# Editing a nanobody against an Actinomycetota toxin

The target was a toxin from Actinomycetota, possibly a single domain of it: MLERITVHPRITRRHPDIQAADVEPAWRSAIAVRRRNYDPPEYYAAAGADSHGRLLEMVGVELDDGSLLIFHAMRLTDKMAQELQVRREST

The starting nanobody, numbered sequentially like the target, was: EVQLVESGGGVVQPGGSLRLSCAASGSIFRINSMAWYRQAPGKQRELVALITSGGSRLSADSVKGRFTISRVNAKDTVYLQMNSLRPEDTALYYCYMYSSDSGAHVEYWGQGTLVTVSS

Predicted complex (target, then binder):
Amino acid sequence: MLERITVHPRITRRHPDIQAADVEPAWRSAIAVRRRNYDPPEYYAAAGADSHGRLLEMVGVELDDGSLLIFHAMRLTDKMAQELQVRREST
Amino acid sequence: EVQLVESGGGVVQPGGSLRLSCAASGSIFRINSMAWYRQAPGKQRELVALITSGGSRLSADSVKGRFTISRVNAKDTVYLQMNSLRPEDTALYYCYMYSSDSGAHVEYWGQGTLVTVSS
């Protein structure tokens, strides 16, 4: 539902195997999303799958202009999965 | 164009099992993640399970240990094996695929298959 998404370049700097092109589609198709705070700015945690078949965790903040800045993304951890009330299954 | 067709729903007693199938038409199945969602009367649609193109799986805590998602790429089909069914699993189950190919963001939903768990 979000109109504009910006992916913070720190994500790739911290996680070189994750590019902005991986993150935006994963957010737009996010399969679990949770608001982290009551007061603005609104922070959201999410999990989604990217085009490489990876499950990503992401955190974004809604900016004053209504756009979303995603400033955290990495492979989904058990801690974030628990926050989002989902579970990674062993393969 | 891409279509998702679910099957396998029905009426089953508590503790029973069902296997749902979702056949995808179109060539993009193998590169996309597939998921099952469900919607019970009066409730919001919720994720049940997801499987990525790479085979990683995620499921809702509410179905942990009871439902298993799988895919068979040769058949362009995703499955949901549902065991130990409970009345609260009664819902319309939807197959879902998200595509971002060529920058387009398209969601594909099946028509749904009804699962009723009652004694």

Nothing was tested at the bench, so all structures and effects on binding are model predictions.

## 1. Mutant I31R/L50V/S59G/Y98D

In the binder, Ile31 (CDR1) had no steady contact, while Leu50 (CDR2) lay against the target's Ile31. Ser59 (CDR2) hydrogen-bonded to target Glu89 and the Arg87 backbone, and Tyr98 (CDR3) rested on target Pro25, Arg28 and Ser29.

The mutant ranked lower than the starting design, which remained the running best. The model could not place it reliably. Shrinking three contacting side chains may have removed too much surface, though no single edit could be blamed.

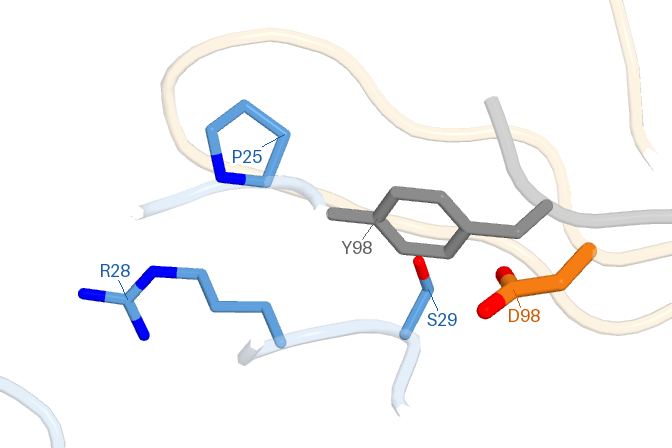
Y98D near target Pro25, Arg28 and Ser29, with the old side chain gray, the new one orange and the target's residues blue. Each close-up shows one of several predicted models, with close polar atoms joined by dashes; the text counts only contacts that most of the models share.

## 2. Mutant S56T/G103D

Binder Ser56 (CDR2) touched target Leu55, whereas Gly103 (CDR3) made no lasting contact.

This pair scored below the running best and was dropped. Its binding position was uncertain, and the contacts offered no explanation.

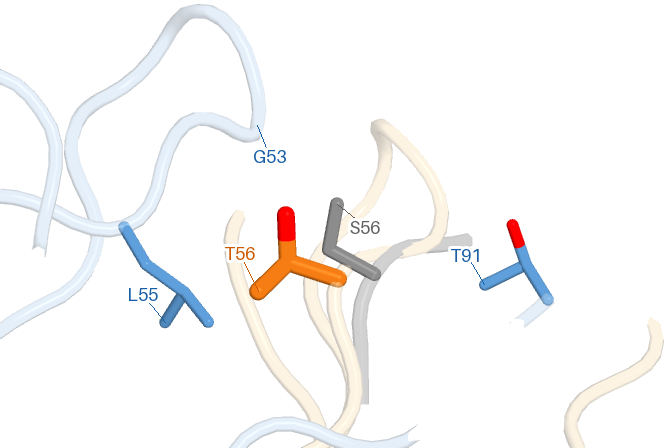
S56T overlaid on the earlier pose, with target Gly53, Leu55 and Thr91.

## 3. Mutant L50F/S56E

Both edits fell in CDR2, where Leu50 touched target Ile31 and Ser56 touched target Leu55.

Predicted binding was far stronger, making this the running best. Phe50 spanned target Ile31, Ala49 and Leu55, a hydrophobic patch on the strands. Glu56 lay along target Arg54 and Leu55, hydrogen-bonded to the Leu55 backbone and formed a salt bridge with Arg75. Fuller nonpolar coverage and complementary charge probably helped, but their shares could not be separated.

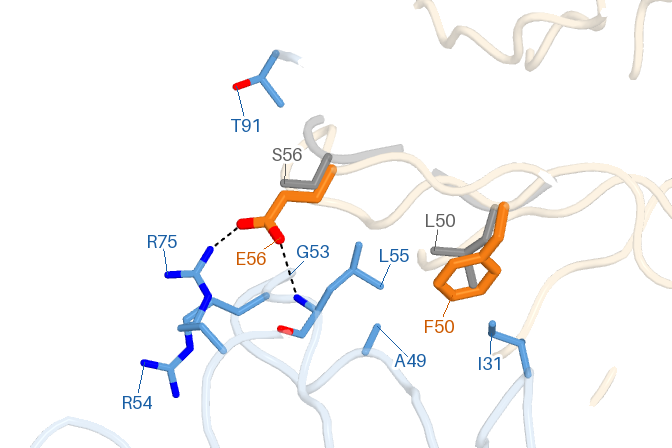
L50F and S56E with target Ile31, Ala49, Arg54, Leu55 and Arg75.

## 4. Mutant S33R/F50L

Binder Ser33 (CDR1) only grazed target Ala49, and Phe50 covered the hydrophobic patch.

The mutant outperformed the running best in silico and replaced it. Arg33 hydrogen-bonded to the target's Ser29 backbone and leaned on its Ile31, while binder Asn32 gained a bond to the target's Asp50 backbone. Leu50 touched only target Ile31, so arginine's long reach plausibly outweighed the lost packing.

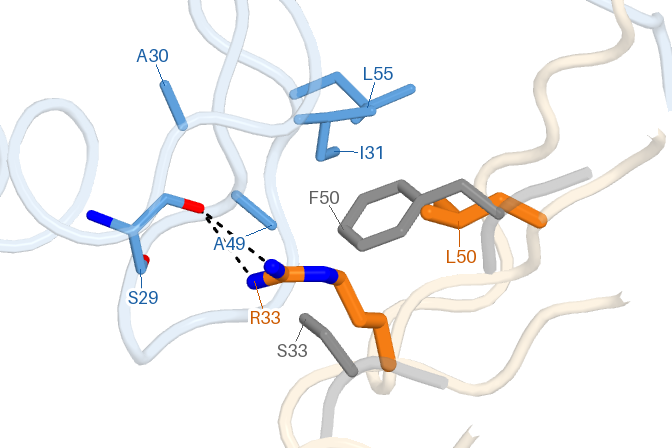
S33R and F50L with target Ser29, Ile31, Ala49 and Leu55.

## 5. Mutant Y98Q/S100T

In CDR3, Tyr98 sat against target Ser29, and Ser100 had no persistent partner.

These edits were predicted to weaken binding and were set aside. Gln98 hydrogen-bonded to target Ser29, while Thr100 stayed uninvolved. However, binder Asn32 lost its bond to target Asp50, and Arg33 left target Ile31. In this background, the new bond apparently did not offset the disturbance to CDR1.

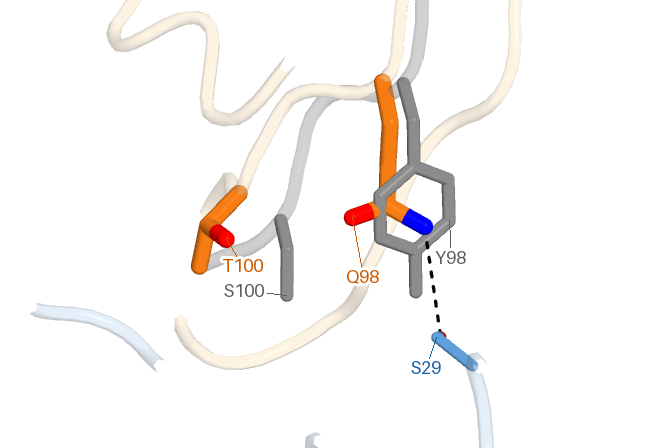
Y98Q and S100T with target Ser29.

## 6. Mutant T52R/L58V

Binder Thr52 (CDR2) hydrogen-bonded to the target's Gly53 backbone and touched Gly53 and Leu55. Leu58, also in CDR2, nestled among target Ile31, Leu55, Val86 and Arg88.

The mutant ranked far lower and was discarded. No dependable pose emerged. Arginine may have crowded threonine's tight site, and valine may have been too short to replace leucine.

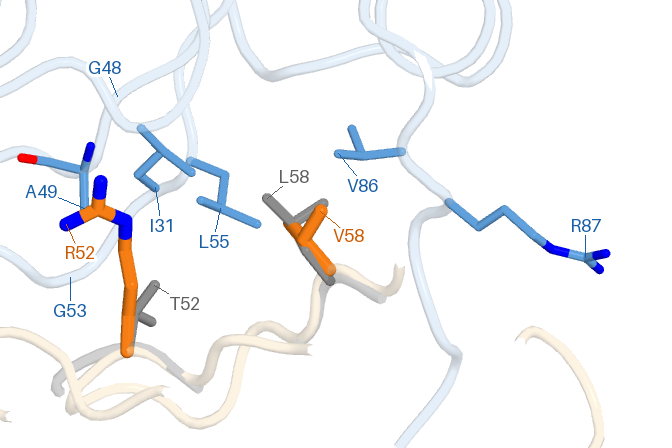
T52R and L58V overlaid on the earlier pose, with target Ile31, Gly53, Leu55 and Val86.

## 7. Mutant T52L/S59D

Binder Thr52 bonded to target Gly53. Ser59 paired backbones with target Arg87, and both touched and hydrogen-bonded to Glu89.

Predicted binding was much weaker, so neither edit was kept. The model found no convincing arrangement. Leucine lacks threonine's hydroxyl, and aspartate could have repelled target Glu89; either might have contributed.

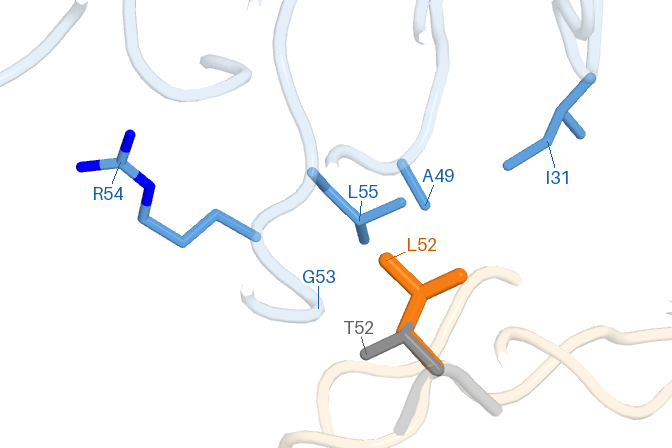
T52L overlaid on the earlier pose, with target Ala49, Gly53 and Leu55.

## 8. Mutant L50Q/L58E

Binder Leu50 and Leu58 both met target Ile31, with Leu58 also reaching Leu55, Val86 and Arg88.

The pair scored far below the running best and was abandoned. Its placement was unreliable. Burying polar groups against nonpolar ones costs them their hydration, which likely made this swap unfavorable despite the nearby target arginines.

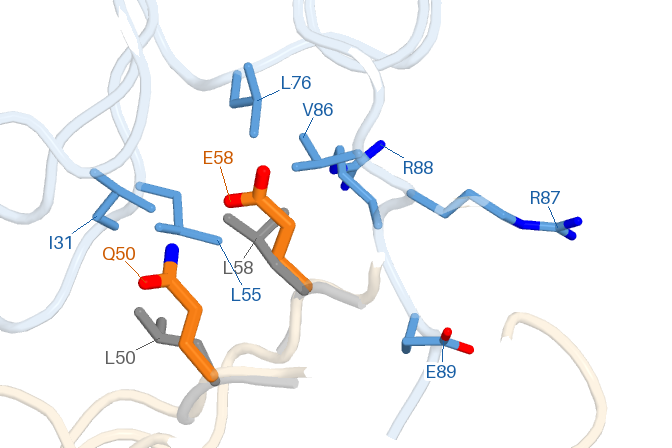
L50Q and L58E overlaid on the earlier pose, with target Ile31, Leu55, Val86 and Arg88.

## 9. Mutant L50F/G54A/Y98Q/S100T

Binder Leu50 touched target Ile31, and Gly54 (CDR2) brushed target His52 and Gly53. Tyr98 lay on target Ser29, while Ser100 had no steady contact.

This combination ranked higher and became the running best. Phe50 again covered target Ile31, Ala49 and Leu55, Ala54 met target Gly53, and Gln98 bonded to the target's Ser29 backbone. Thr100 remained free. Binder Arg33 shifted to bond with the target's Ala49 and Asp50 backbones, while Asn32 lost its Asp50 bond. Since Y98Q/S100T alone had ranked lower, the gain probably depended on L50F, G54A or both.

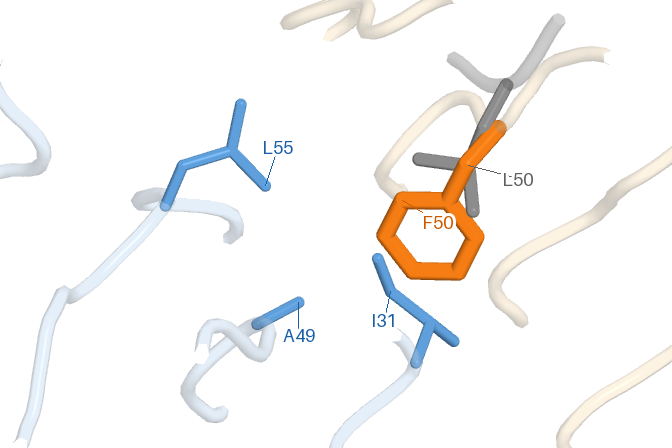
L50F with target Ile31, Ala49 and Leu55.

## 10. Mutant R33Y/F50M/T52V/R57T

Binder Arg33 hydrogen-bonded to target Ser29, Ala49 and Asp50. Phe50 covered the hydrophobic patch, and Thr52 bonded to target Gly53. Arg57 (CDR2) paired backbones with target Glu89 and bonded to the Ser90 backbone.

The mutant underperformed by a wide margin in silico and was rejected. Tyr33 and Val52 still touched the target but made no hydrogen bonds, and Met50 missed target Ala49. Thr57 kept the backbone pairing but lost target Ser90. Binder Glu56 gained a salt bridge to target Arg88 while losing its Leu55 backbone bond. The eroded hydrogen bonding likely outweighed the gains.

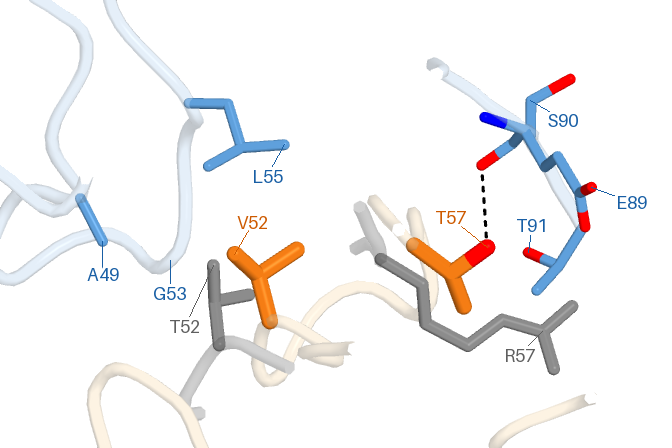
T52V and R57T with target Gly53, Leu55, Glu89 and Ser90.

## 11. Mutant R33K/F50M

Binder Arg33 bridged target Ser29, Ala49 and Asp50, beside Phe50 on the hydrophobic patch.

Together the edits were predicted to weaken binding greatly, and the running best stood. No trustworthy pose was obtained. Lysine keeps the charge but lacks arginine's broad array of hydrogen-bond donors, and methionine lacks a flat ring, so either change could have mattered.

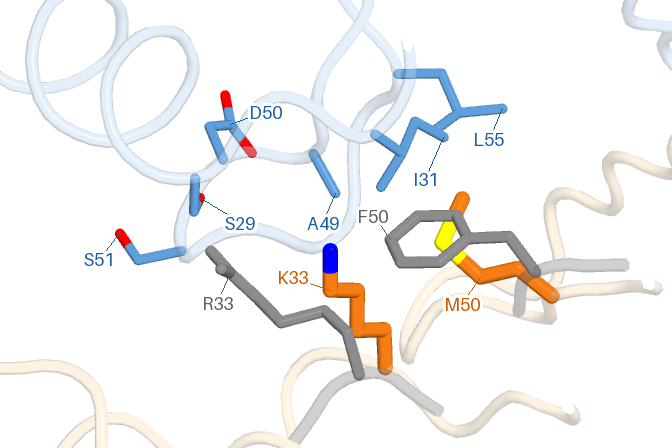
R33K and F50M with target Ser29, Ile31, Ala49, Asp50 and Leu55.

## 12. Mutant F50Y/G55S/R57V/S59L

Within CDR2, Phe50 covered the patch and Gly55 skimmed target Thr91. Arg57 and Ser59 paired backbones with target Glu89 and Arg87, respectively, and also bonded to Ser90 and Glu89.

The mutant scored below the running best and was not retained. Tyr50 and Ser55 kept their predecessors' contacts. Val57 and Leu59 preserved the backbone pairing, which can tolerate different side chains, but lost the extra bonds to target Ser90 and Glu89. Those losses may explain the decline, despite a new salt bridge from framework Asp61 to target Arg87.

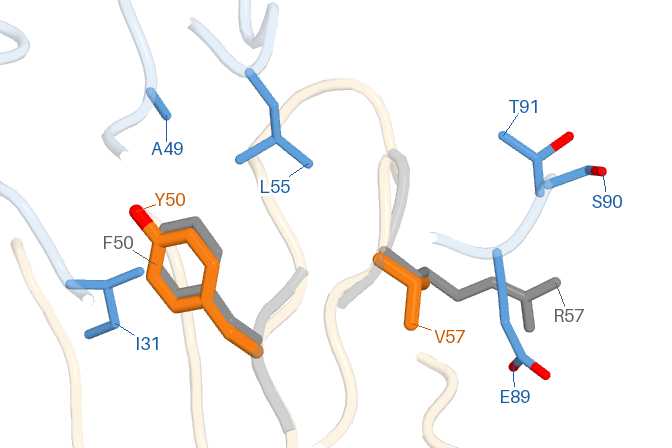
F50Y and R57V with target Ile31, Ala49, Leu55, Glu89 and Ser90.

## 13. Mutant F50L/H105Y

Binder Phe50 lay across target Ile31, Ala49 and Leu55, while His105 (CDR3) touched target Ser29.

Predicted binding was weaker, leaving the running best unchanged. Tyr105 touched target Pro25 and Ser29 and bonded to the Ala49 backbone, but Leu50 reached only target Ile31. Binder Arg33 gave up target Ala49 and Asp50 for the Ser29 backbone. That arrangement had also accompanied Leu50 in mutant 4, suggesting that the phenylalanine ring helped position the arginine.

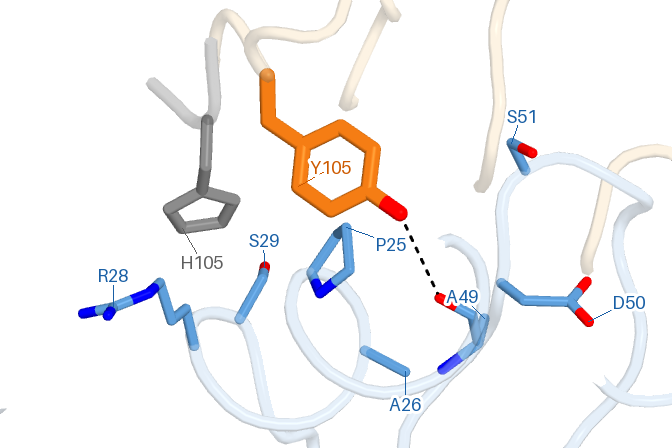
H105Y with target Pro25, Ser29 and Ala49.

## 14. Mutant G55L/L58F

Binder Gly55 just reached target Thr91, and Leu58 sat among target Leu55, Leu76, Val86 and Arg88.

The pair ranked much lower and was dropped. The model could not settle on a pose. A ring may have overfilled leucine's site, or replacing glycine may have strained the CDR2 turn.

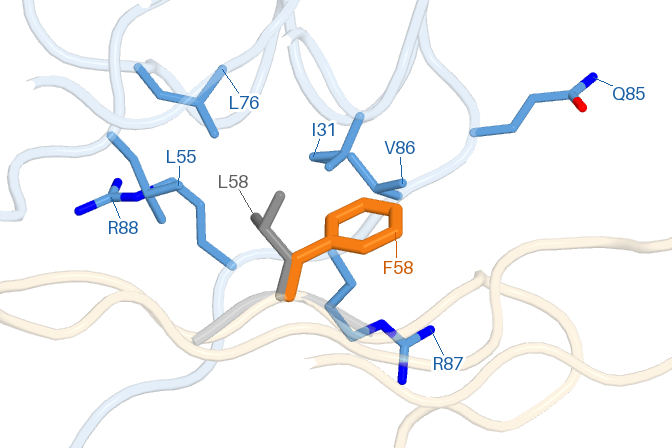
L58F overlaid on the earlier pose, with target Leu55, Leu76, Val86 and Arg88.

## 15. Mutant R33P/T52V/G55I/S59G

Binder Arg33 bonded to target Ser29, Ala49 and Asp50, Thr52 to target Gly53, and Ser59 to target Arg87 and Glu89. Gly55 grazed target Thr91.

In silico, this mutant underperformed heavily and was discarded. Its position on the target was unresolved. Stripping hydrogen-bonding side chains from three sites at once was a plausible cause.

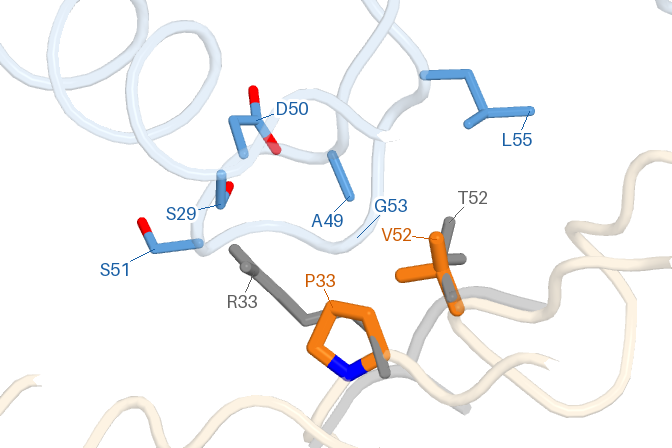
R33P and T52V overlaid on the earlier pose, with target Ser29, Ala49, Asp50 and Gly53.

## 16. Mutant T52I/G55S

Binder Thr52 touched target Ala49, Gly53 and Leu55 and bonded to the Gly53 backbone. Gly55 lay at the edge of target Thr91.

The mutant scored far below the running best, which was kept. Ile52 retained the packing without the bond, and Ser55 added nothing. Binder Ala54 lost target Gly53, and Glu56 lost target Arg54 and its Leu55 backbone bond. The same losses had accompanied T52V in mutant 10, but not G55S in mutant 12, suggesting that threonine's hydroxyl held the loop in place.

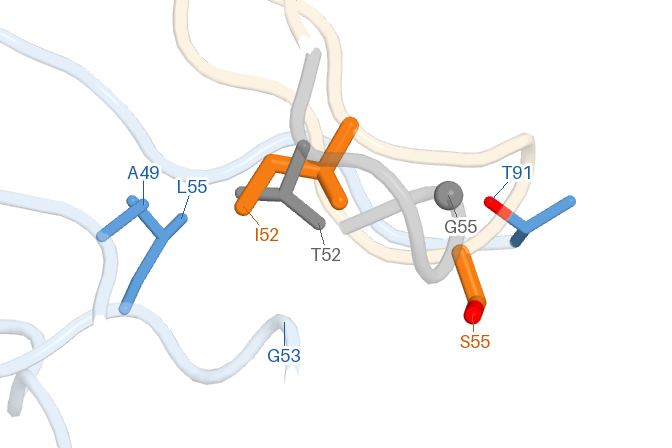
T52I and G55S with target Ala49, Gly53, Leu55 and Thr91.

## 17. Mutant F50W/L58Y

Binder Phe50 and Leu58 both rested on target Leu55, with Phe50 extending to Ile31 and Ala49, and Leu58 to Leu76, Val86 and Arg88.

These edits were predicted to weaken binding sharply and were not carried forward. No credible pose resulted. Enlarging two neighboring side chains probably exceeded the available space.

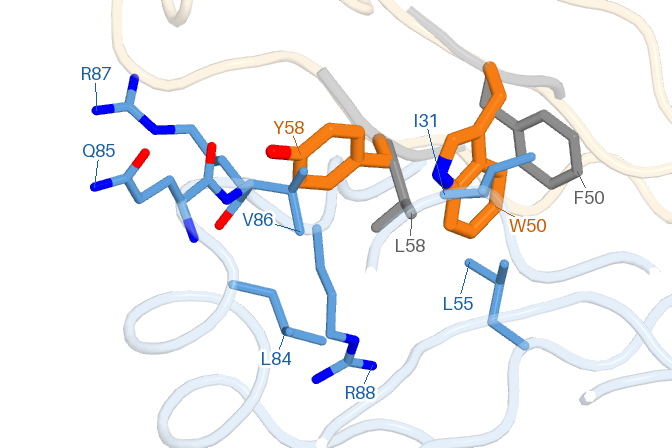
F50W and L58Y overlaid on the earlier pose, with target Ile31, Leu55, Val86 and Arg88.

## 18. Mutant T52I/L58W

Binder Thr52 held the target's Gly53 backbone, while Leu58 lay between target Leu55, Leu76, Val86 and Arg88.

Predicted binding was far weaker, and the running best stayed. The pose was again uncertain. The lost hydroxyl and tryptophan's bulk were both reasonable suspects.

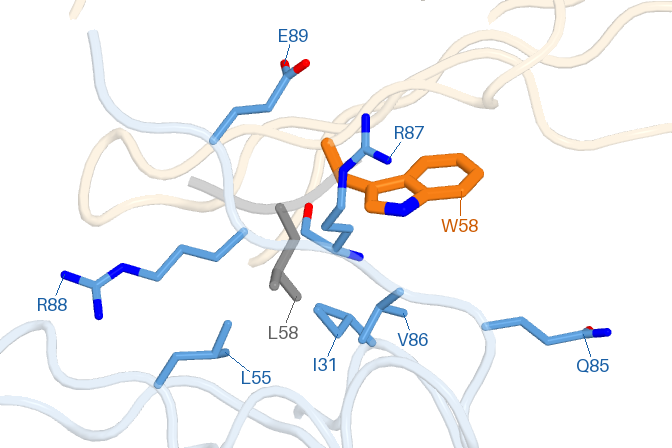
L58W with target Leu55, Val86 and Arg88.

## The final design

Mutant 9 was the overall best, ranking far higher than the start with a confidently predicted interface. It carried S33R/L50F/G54A/S56E/Y98Q/S100T: EVQLVESGGGVVQPGGSLRLSCAASGSIFRINRMAWYRQAPGKQRELVAFITSAGERLSADSVKGRFTISRVNAKDTVYLQMNSLRPEDTALYYCYMQSTDSGAHVEYWGQGTLVTVSS

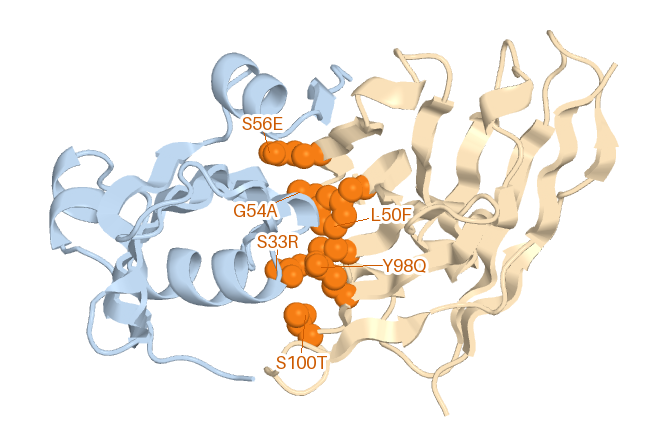
The final complex, with the target pale blue, the binder pale orange and side chains that differ from the start as orange spheres.

## What this target wants from a binder

The predictions favor an interface carried mainly by CDR2. They support phenylalanine at binder position 50 over target Ile31, Ala49 and Leu55, and leucine at 58 against target Leu55, Leu76 and Val86. Around this nonpolar core, they favor threonine at 52 to bond with target Gly53, glutamate at 56 facing target Arg75, and arginine at 33 in CDR1 to reach target Ser29, Ala49 and Asp50.

They also favor preserving the backbone pairing of binder Arg57, Ser59 and Asp61 with target Glu89, Arg87 and Gln85, along with serine's hydroxyl at 59. Evidence for the binder's Ala54, Gln98 and Thr100 is weaker.

The predictions argue against losing the hydroxyl at 52, replacing Arg33, putting polar groups into the core, or shrinking or enlarging Leu58. Every mutant combined edits, so these preferences remain inferences.